A tryptophan on a helical face of the target, a polymerase nucleotidyl transferase domain-containing protein from Bacteroidia, was the landmark of this site, with other aromatic and acidic side chains close by. The binder was a nanobody, numbered here sequentially along its chain. Every structure and outcome came from computation, with no affinity measured.

Target sequence: MDKSEILQAIKTTAKQIMPSGTRVILFGSQARGDAREDSDWDILILLNKEKLDNSDHDNYSYPLFELGWNINAQIHPMLYTTKDWLKRKFSILYKNVEQEGIELC

Starting nanobody: QVQLVESGGGLVQAGDSLRLSCAASGLISSIYAMGWFRQAPGREREFVASINWKTGTTYGTDSVKGRFAISRDNAKNTMYLQMNSLKPEDTAVYYCAAFARLRGDVLKAYWGQGTQVTVSS

Here is the predicted structure of the unmutated complex.
């Protein structure tokens, strides 16, 4: 698969599995456009709820990992609630996502 | 903290069968899925087959359709790849992989060292 096909597969899967109000954001080298051929697809998932529970990884993170295996792409999901993400607003990661992130859904 | 050991590779003739095994140890309860990948010289590593460790659902790439079957033995914490009707283009190093939960809700891939499969014409 080429990069645009991989990106479309991620978007399609996210639309199928994420609850209403969820933000899914591509960041890192694939968002910047300087990715190497074997670069990861860094995906931030922000759930609109107060706390994560154990089933949230099963429902929202793992299906994207599995998609990556099935299409030969290294997909690395990160899962937070929006509330917990805001607590990280002074981190380098937060700044990078704010600067380079692309909303996927 | 997941360790994977592949076995069962070797030199075979076209048309032969071979069964690969991958024994998992360490933090086994954290595994979500296991799979097989292969890498031929000068090529990118490619997906072969996977099995969801929770549901038992399997997936396989089109190039091995009908010839390879993935399975598991939960009592032994071992995954298998049955390879039938082998072709020279199946020649590669075959890697076992696992997706598992690392502490702190981070998922990580763990890889075995690989086992060589060589199919002569």
């Amino acid at each position: 698969m080429d990069k645009s096909e991989i990106l479309q597969a991620i978007k399609t899967t996210a639309k199928q599995i994420m609850p209403s109000g969820t933000r899914v954001i591509l960041f890192g080298s694939q968002a910047r456009g300087d990715a190497r051929e074997d670069s990861d697809w860094d995906i931030l998932i922000l759930l609109n709820k107060e706390k994560l529970d154990n089933s949230d990884h099963d429902n929202y993170s793992y299906p994207l990992f599995e998609l990556g295996w099935n299409i030969n792409a290294q997909i690395h999901p990160m899962l937070y609630t929006t509330k917990d993400w805001l607590k990280r607003k002074f981190s380098i990661l937060y700044k990078n996502v704010e600067q380079e992130g692309i909303e996927l859904c | 903290q997941v360790q994977l050991v592949e076995s069962g590779g070797g030199l075979v003739q076209a048309g032969d069968s071979l069964r690969l095994s991958c024994a998992a140890s360490g933090l086994i309860s954290s595994i979500y899925a296991m799979g097989w990948f292969r890498q031929a010289p000068g090529r990118e590593r490619e997906f072969v087959a996977s099995i969801n460790w929770k549901t038992g659902t399997t997936y396989g790439t089109d190039s091995v359709k009908g010839r390879f079957a993935i399975s598991r033995d939960n009592a032994k914490n071992t995954m298998y790849l049955q390879m039938n009707s082998l072709k020279p283009e199946d020649t590669a190093v075959y890697y076992c992989a696992a997706f598992a939960r690392l502490r702190g809700d981070v998922l990580k891939a763990y890889w075995g060292q690989g086992t060589q499969v060589t199919v002569s014409s």

That tryptophan, W69, initially met binder F37, F47, S50, A97 and F99. Binder Y32, A33 and N52 gathered around target Y62, and binder K54 formed a salt bridge with target D58.

The first variant combined Y32->F, S50->R, A97->W and R101->H. Y32 had rested on target Y62, S50 and A97 on W69, and R101 had grazed target N54 and H57. According to the prediction, it bound worse than the running best, still the starting design. No reliable pose emerged, though crowding around W69 was one possible cause.

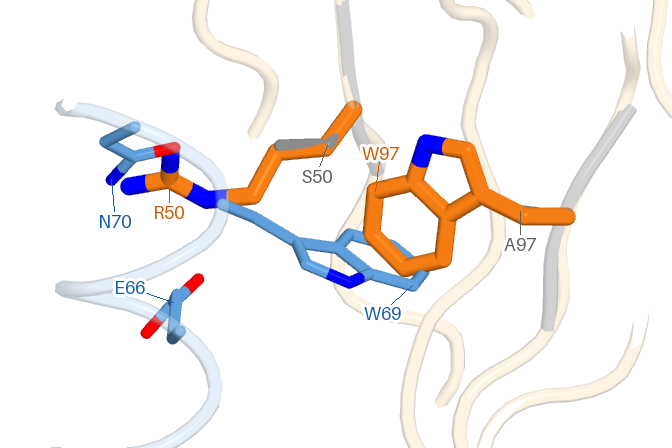
S50->R and A97->W laid onto the earlier pose near target E66, W69 and N70, with old side chains gray, new ones orange and target residues blue. Only one of the repeated predictions is pictured each time, with dashes for its possible hydrogen bonds; the text goes by what most predictions agree on, which may be fewer bonds.

Next came Y32->W, Y59->V, A98->P and F99->Y. The old residues had touched target Y62, N70, W69 (lightly), and F65 with W69, respectively. The predicted outlook for binding was negative. The model could not place this variant confidently, and no single replacement could be blamed.

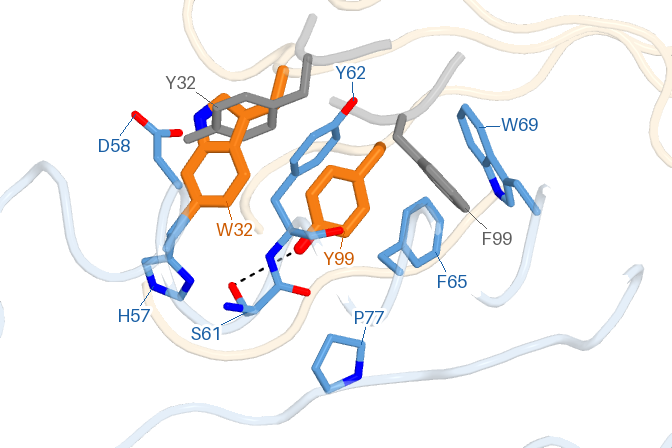
F99->Y and Y32->W with target H57, D58, S61, Y62, F65, W69 and P77.

F99->L alone changed the CDR3 residue lying against target F65 and W69. Introduced into the running best, it produced a large gain in predicted binding and was carried forward. Leucine kept both partners. Binder N52 moved its hydrogen bond from target Y62 to E66, Y32 reached E66 and R101 reached Y62, while A33 and S50 lost their packing against Y62 and W69. The smaller hydrophobic side chain probably let the neighbouring loops settle differently.

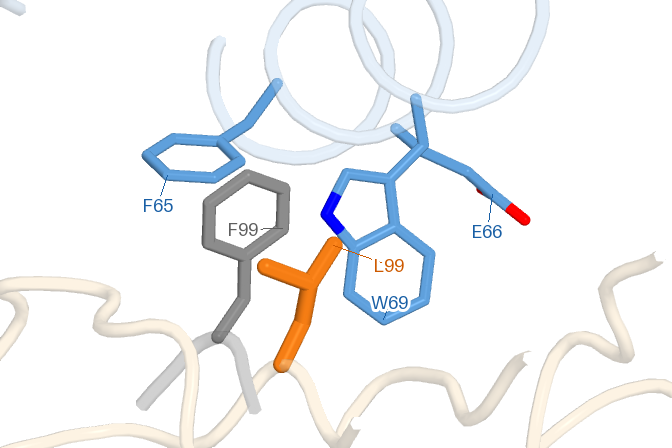
F99->L with target F65, E66 and W69.

A33->I, Y59->N, L99->F and D105->V followed. A33 had brushed target E66 and W69, Y59 had met N70, L99 had met F65 and W69, and D105 had touched H57 and made a backbone hydrogen bond to Y62. The predicted interface was worse than that of the running best. I33 made fuller contact, but that hydrogen bond disappeared, as did the contacts of binder Y32 with E66 and R101 with Y62. Restoring phenylalanine may have undone the earlier rearrangement.

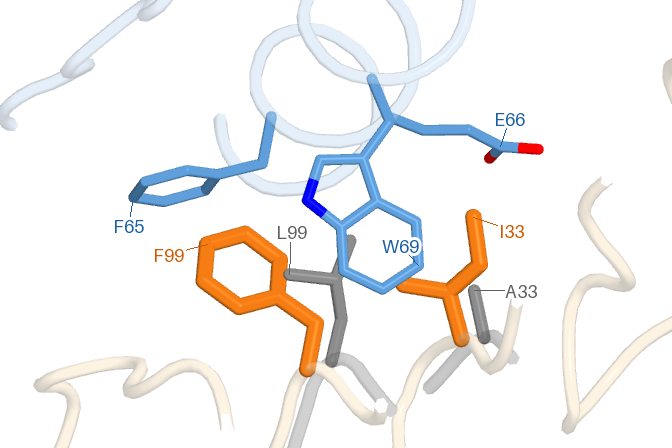
L99->F and A33->I with target F65, E66 and W69.

A97->V enlarged a small side chain directly against target W69. The predicted effect was much weaker binding. Valine still touched W69, and binder S50 regained contact with it, so the contacts offered little explanation. There may have been too little room for a branched side chain.

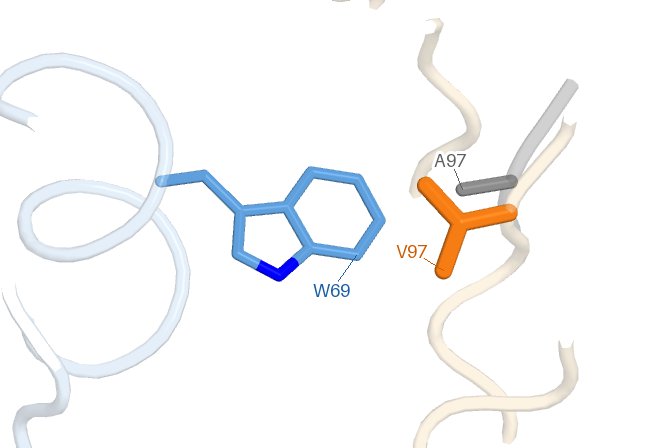
A97->V with target W69.

Y32->K replaced the CDR1 ring spanning target Y62 and E66. Were the binder to take it on, the predicted result would be a large loss of binding. Lysine kept Y62 but lost E66 despite their opposite charges, suggesting that the broad ring served better here than a positive charge.

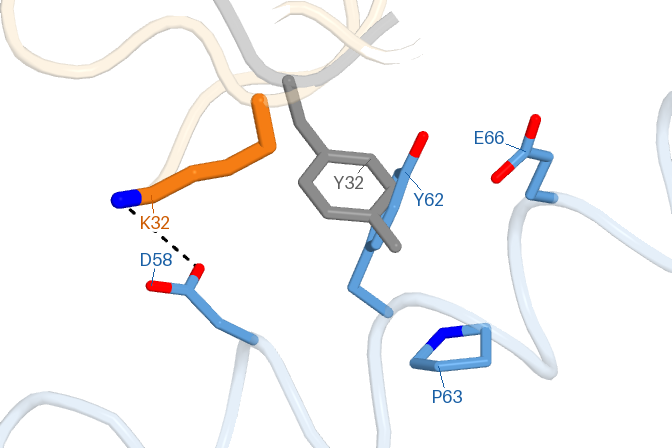
Y32->K with target D58, Y62, P63 and E66.

S50->G removed a CDR2 hydroxyl that, in the running best, hydrogen-bonded to target N70. According to the prediction, the variant bound far worse. It had no dependable pose; losing that bond or loosening the strand could have been responsible.

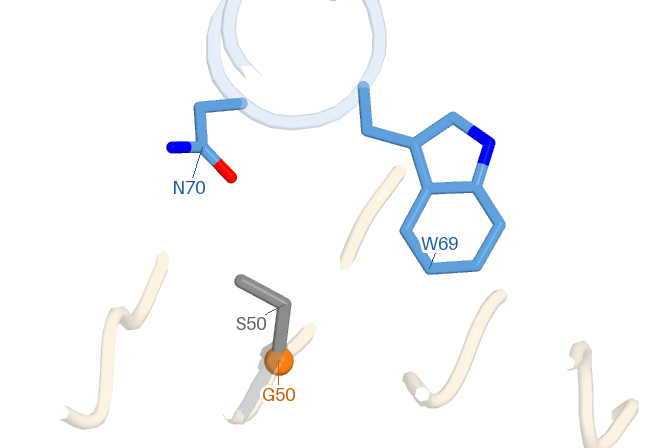
S50->G laid onto the earlier pose, with target W69 and N70.

R101->Y exchanged a CDR3 arginine that formed a salt bridge with target D58 and leaned on Y62. The computed binding outlook was strongly negative. Tyrosine touched target H57 instead, apparently a poor substitute for the charge pairing.

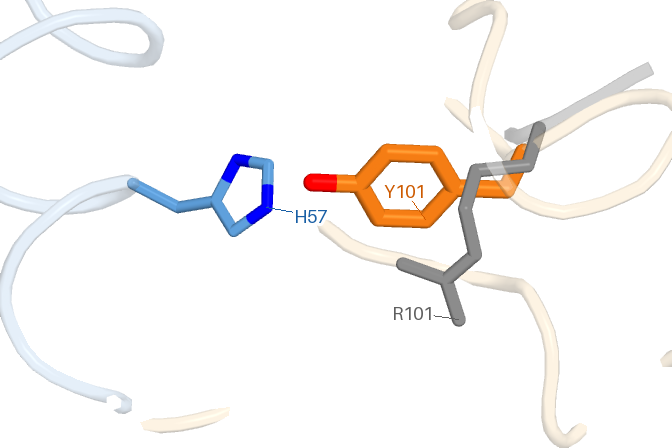
R101->Y with target H57, the old binder laid onto the new pose.

N52->Q lengthened the CDR2 amide that hydrogen-bonded to target E66. Introduced into the running best, it produced a loss in predicted binding. Glutamine kept that bond, but binder S50 lost its own to N70, so the extra methylene may have nudged CDR2 out of position.

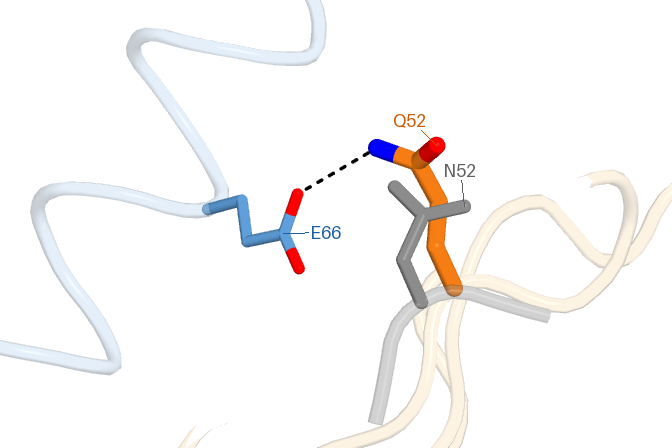
N52->Q with target E66.

L107->F altered a CDR3 leucine nestled against target Y62 and F65. The modelled interface was far worse than that of the running best. Phenylalanine kept F65 but traded Y62 for H57. Binder A33 and L99 picked up Y62, and Y32 bonded to D58, but Y32 left E66 and R101 left Y62. The larger ring seemed to disturb the fit around Y62.

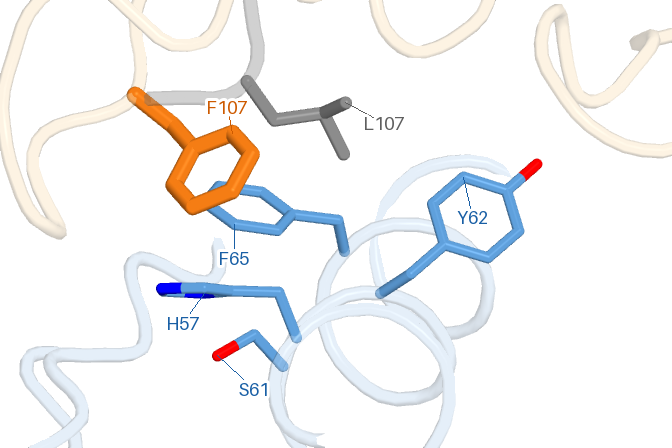
L107->F with target H57, S61, Y62 and F65.

Y32->L, L99->G, R101->W and D105->V then came together. Y32 had contacted target Y62 and E66, L99 F65 and W69, R101 D58 and Y62, and D105 H57 and Y62. Binding was predicted to be neither stronger nor weaker, and the running best stayed. The pose shifted: W101 met target H57 and S61, while V105 touched Y80 and paired backbones with L79. G99 kept only faint contact, and the CDR2 hydrogen bonds to E66 and N70 vanished. The new contacts may have offset those losses.

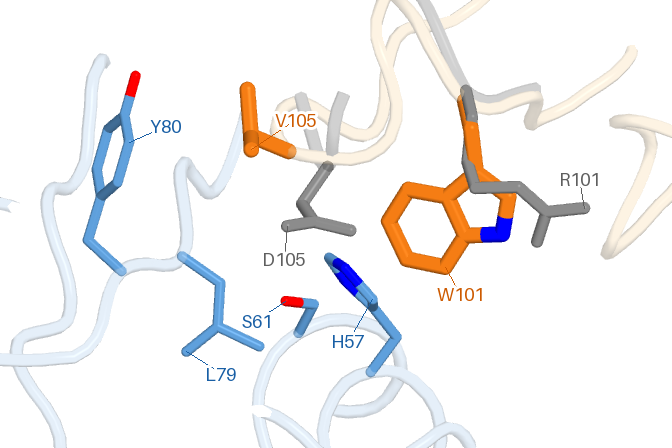
D105->V and R101->W with target H57, S61, L79 and Y80, the old binder laid onto the new pose.

Y32->L was also tried alone, removing the ring from target Y62 and E66. Were the binder to adopt it, binding would be expected to fall sharply. No convincing pose was found, so its tolerance in the previous variant probably depended on the accompanying replacements.

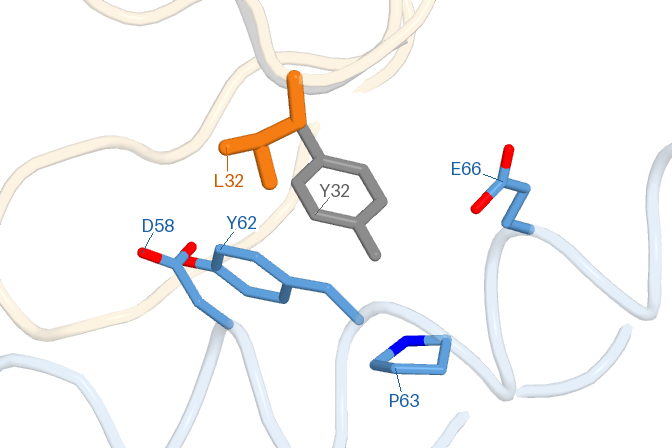
Y32->L laid onto the earlier pose, with target D58, Y62, P63 and E66.

R101->F substituted a plain aromatic ring for the arginine touching target D58 and Y62. According to the prediction, this variant bound far worse. Its placement was uncertain, but like tyrosine, phenylalanine could not supply the salt bridge.

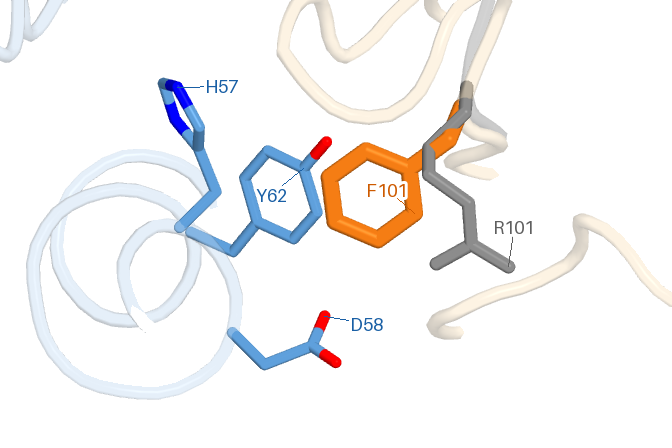
R101->F laid onto the earlier pose, with target H57, D58 and Y62.

The next variant carried A33->L, D105->G, L107->P and A109->Y. A33 had grazed target E66 and W69, D105 had engaged H57 and Y62, L107 had met Y62 and F65, and A109 had no steady partner. The predicted binding outlook was strongly positive, and this became the running best. L33 lay against E66 and W69, Y109 joined it at W69, P107 kept F65, and G105 made only light contact. Binder Y32 gained a hydrogen bond to E66, L99 reached Y62 and R101 drew closer to D58, although F47 lost a backbone bond to target N72. Fuller enclosure of W69 and a reshaped CDR3 were plausible reasons, but no replacement was isolated.

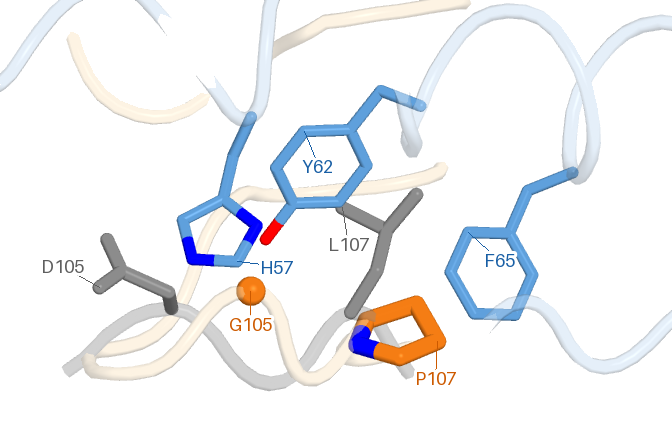
D105->G and L107->P with target H57, Y62 and F65.

On that background came Y59->W, A100->E, G104->F and G105->Y. Y59 had rested on target N70, while A100 had skimmed Y62, G104 H57, and G105 H57, Y62 and F65. Introduced into the running best, they produced a large loss in predicted binding. Y105 reached target M78 and the others kept their partners, but binder Y32 lost E66 and V106 lost its backbone hydrogen bond to Y62. Putting rings in place of glycines may have distorted CDR3.

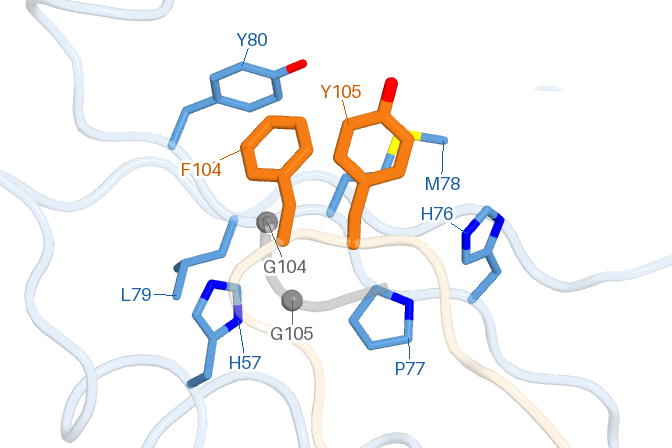
G105->Y and G104->F with target H57, H76, P77, M78, L79 and Y80, the old binder laid onto the new pose.

R101->D reversed the charge of the residue contacting target D58 and Y62. The predicted interface was far worse than that of the running best. Aspartate hydrogen-bonded to Y62, but the salt bridge was gone, binder L99 lost Y62 and F65, and Y32 no longer lay against E66. Repulsion from D58 probably contributed.

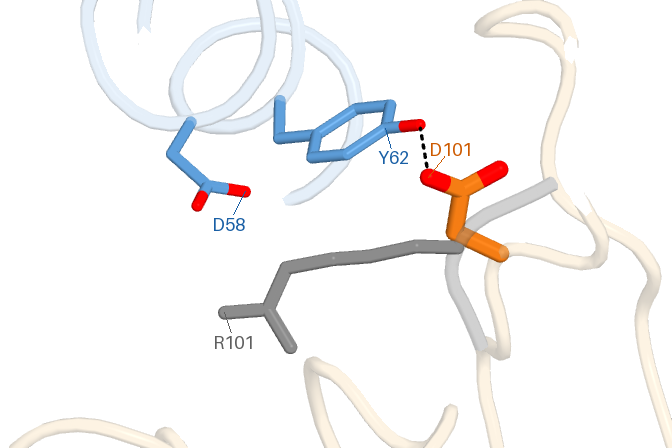
R101->D with target D58 and Y62.

L33->R put a charge into the CDR1 position against target E66 and W69. Its computed effect was much weaker binding. No trustworthy pose resulted; despite the nearby acid, arginine was perhaps too long and polar for this spot.

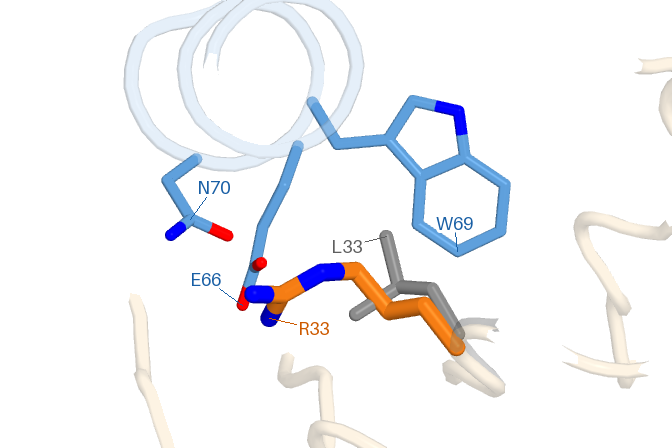
L33->R laid onto the earlier pose, with target E66, W69 and N70.

L33->P changed the same leucine beside target E66 and W69. Were the binder to take it on, the predicted result would be a large loss of binding. The pose was again unresolved. Proline may have both shortened the hydrophobic reach and strained the backbone.

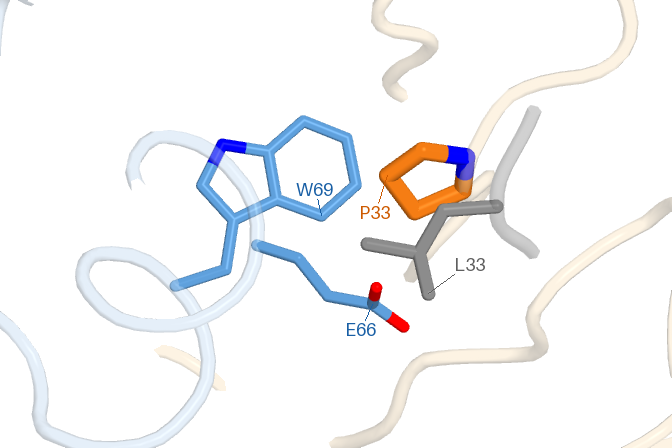
L33->P with target E66 and W69.

The best design overall carried A33->L, F99->L, D105->G, L107->P and A109->Y. It was predicted to bind far better than the starting nanobody, with a confidently modelled interface.

Final nanobody: QVQLVESGGGLVQAGDSLRLSCAASGLISSIYLMGWFRQAPGREREFVASINWKTGTTYGTDSVKGRFAISRDNAKNTMYLQMNSLKPEDTAVYYCAALARLRGGVPKYYWGQGTQVTVSS

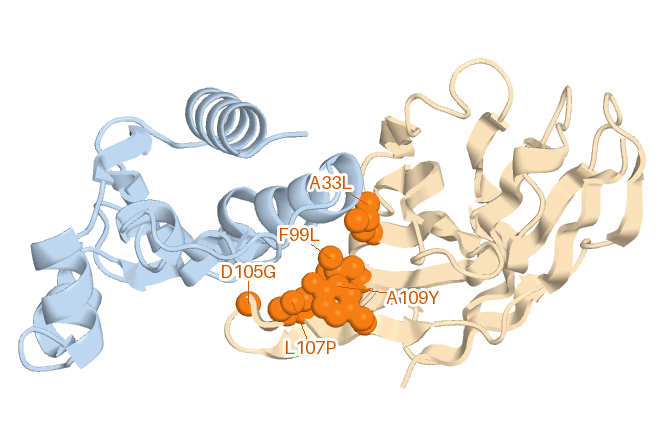
The whole final complex, with the target pale blue, the binder pale orange and side chains differing from the start as orange spheres.

The predictions favored a snug, largely hydrophobic enclosure of target W69 by binder L33, F37, F47, A97, L99 and Y109, with L99 and P107 covering F65. Size mattered: alanine was preferred to valine at 97, and leucine to phenylalanine at 99. Around that core, they favored tyrosine at 32 across target Y62 and E66, short polar S50 and N52 bonding to N70 and E66, and arginine at 101 joining binder K54 at target D58. The CDR3 backbone at L102 and V106 also bonded to Y62, although G105, P107 and Y109 were supported only as part of a combination. In this pose, the predictions argued against losing the ring at 32, the hydroxyl at 50 or the positive charge at 101, against glutamine at 52 or phenylalanine at 107, and against arginine or proline at 33.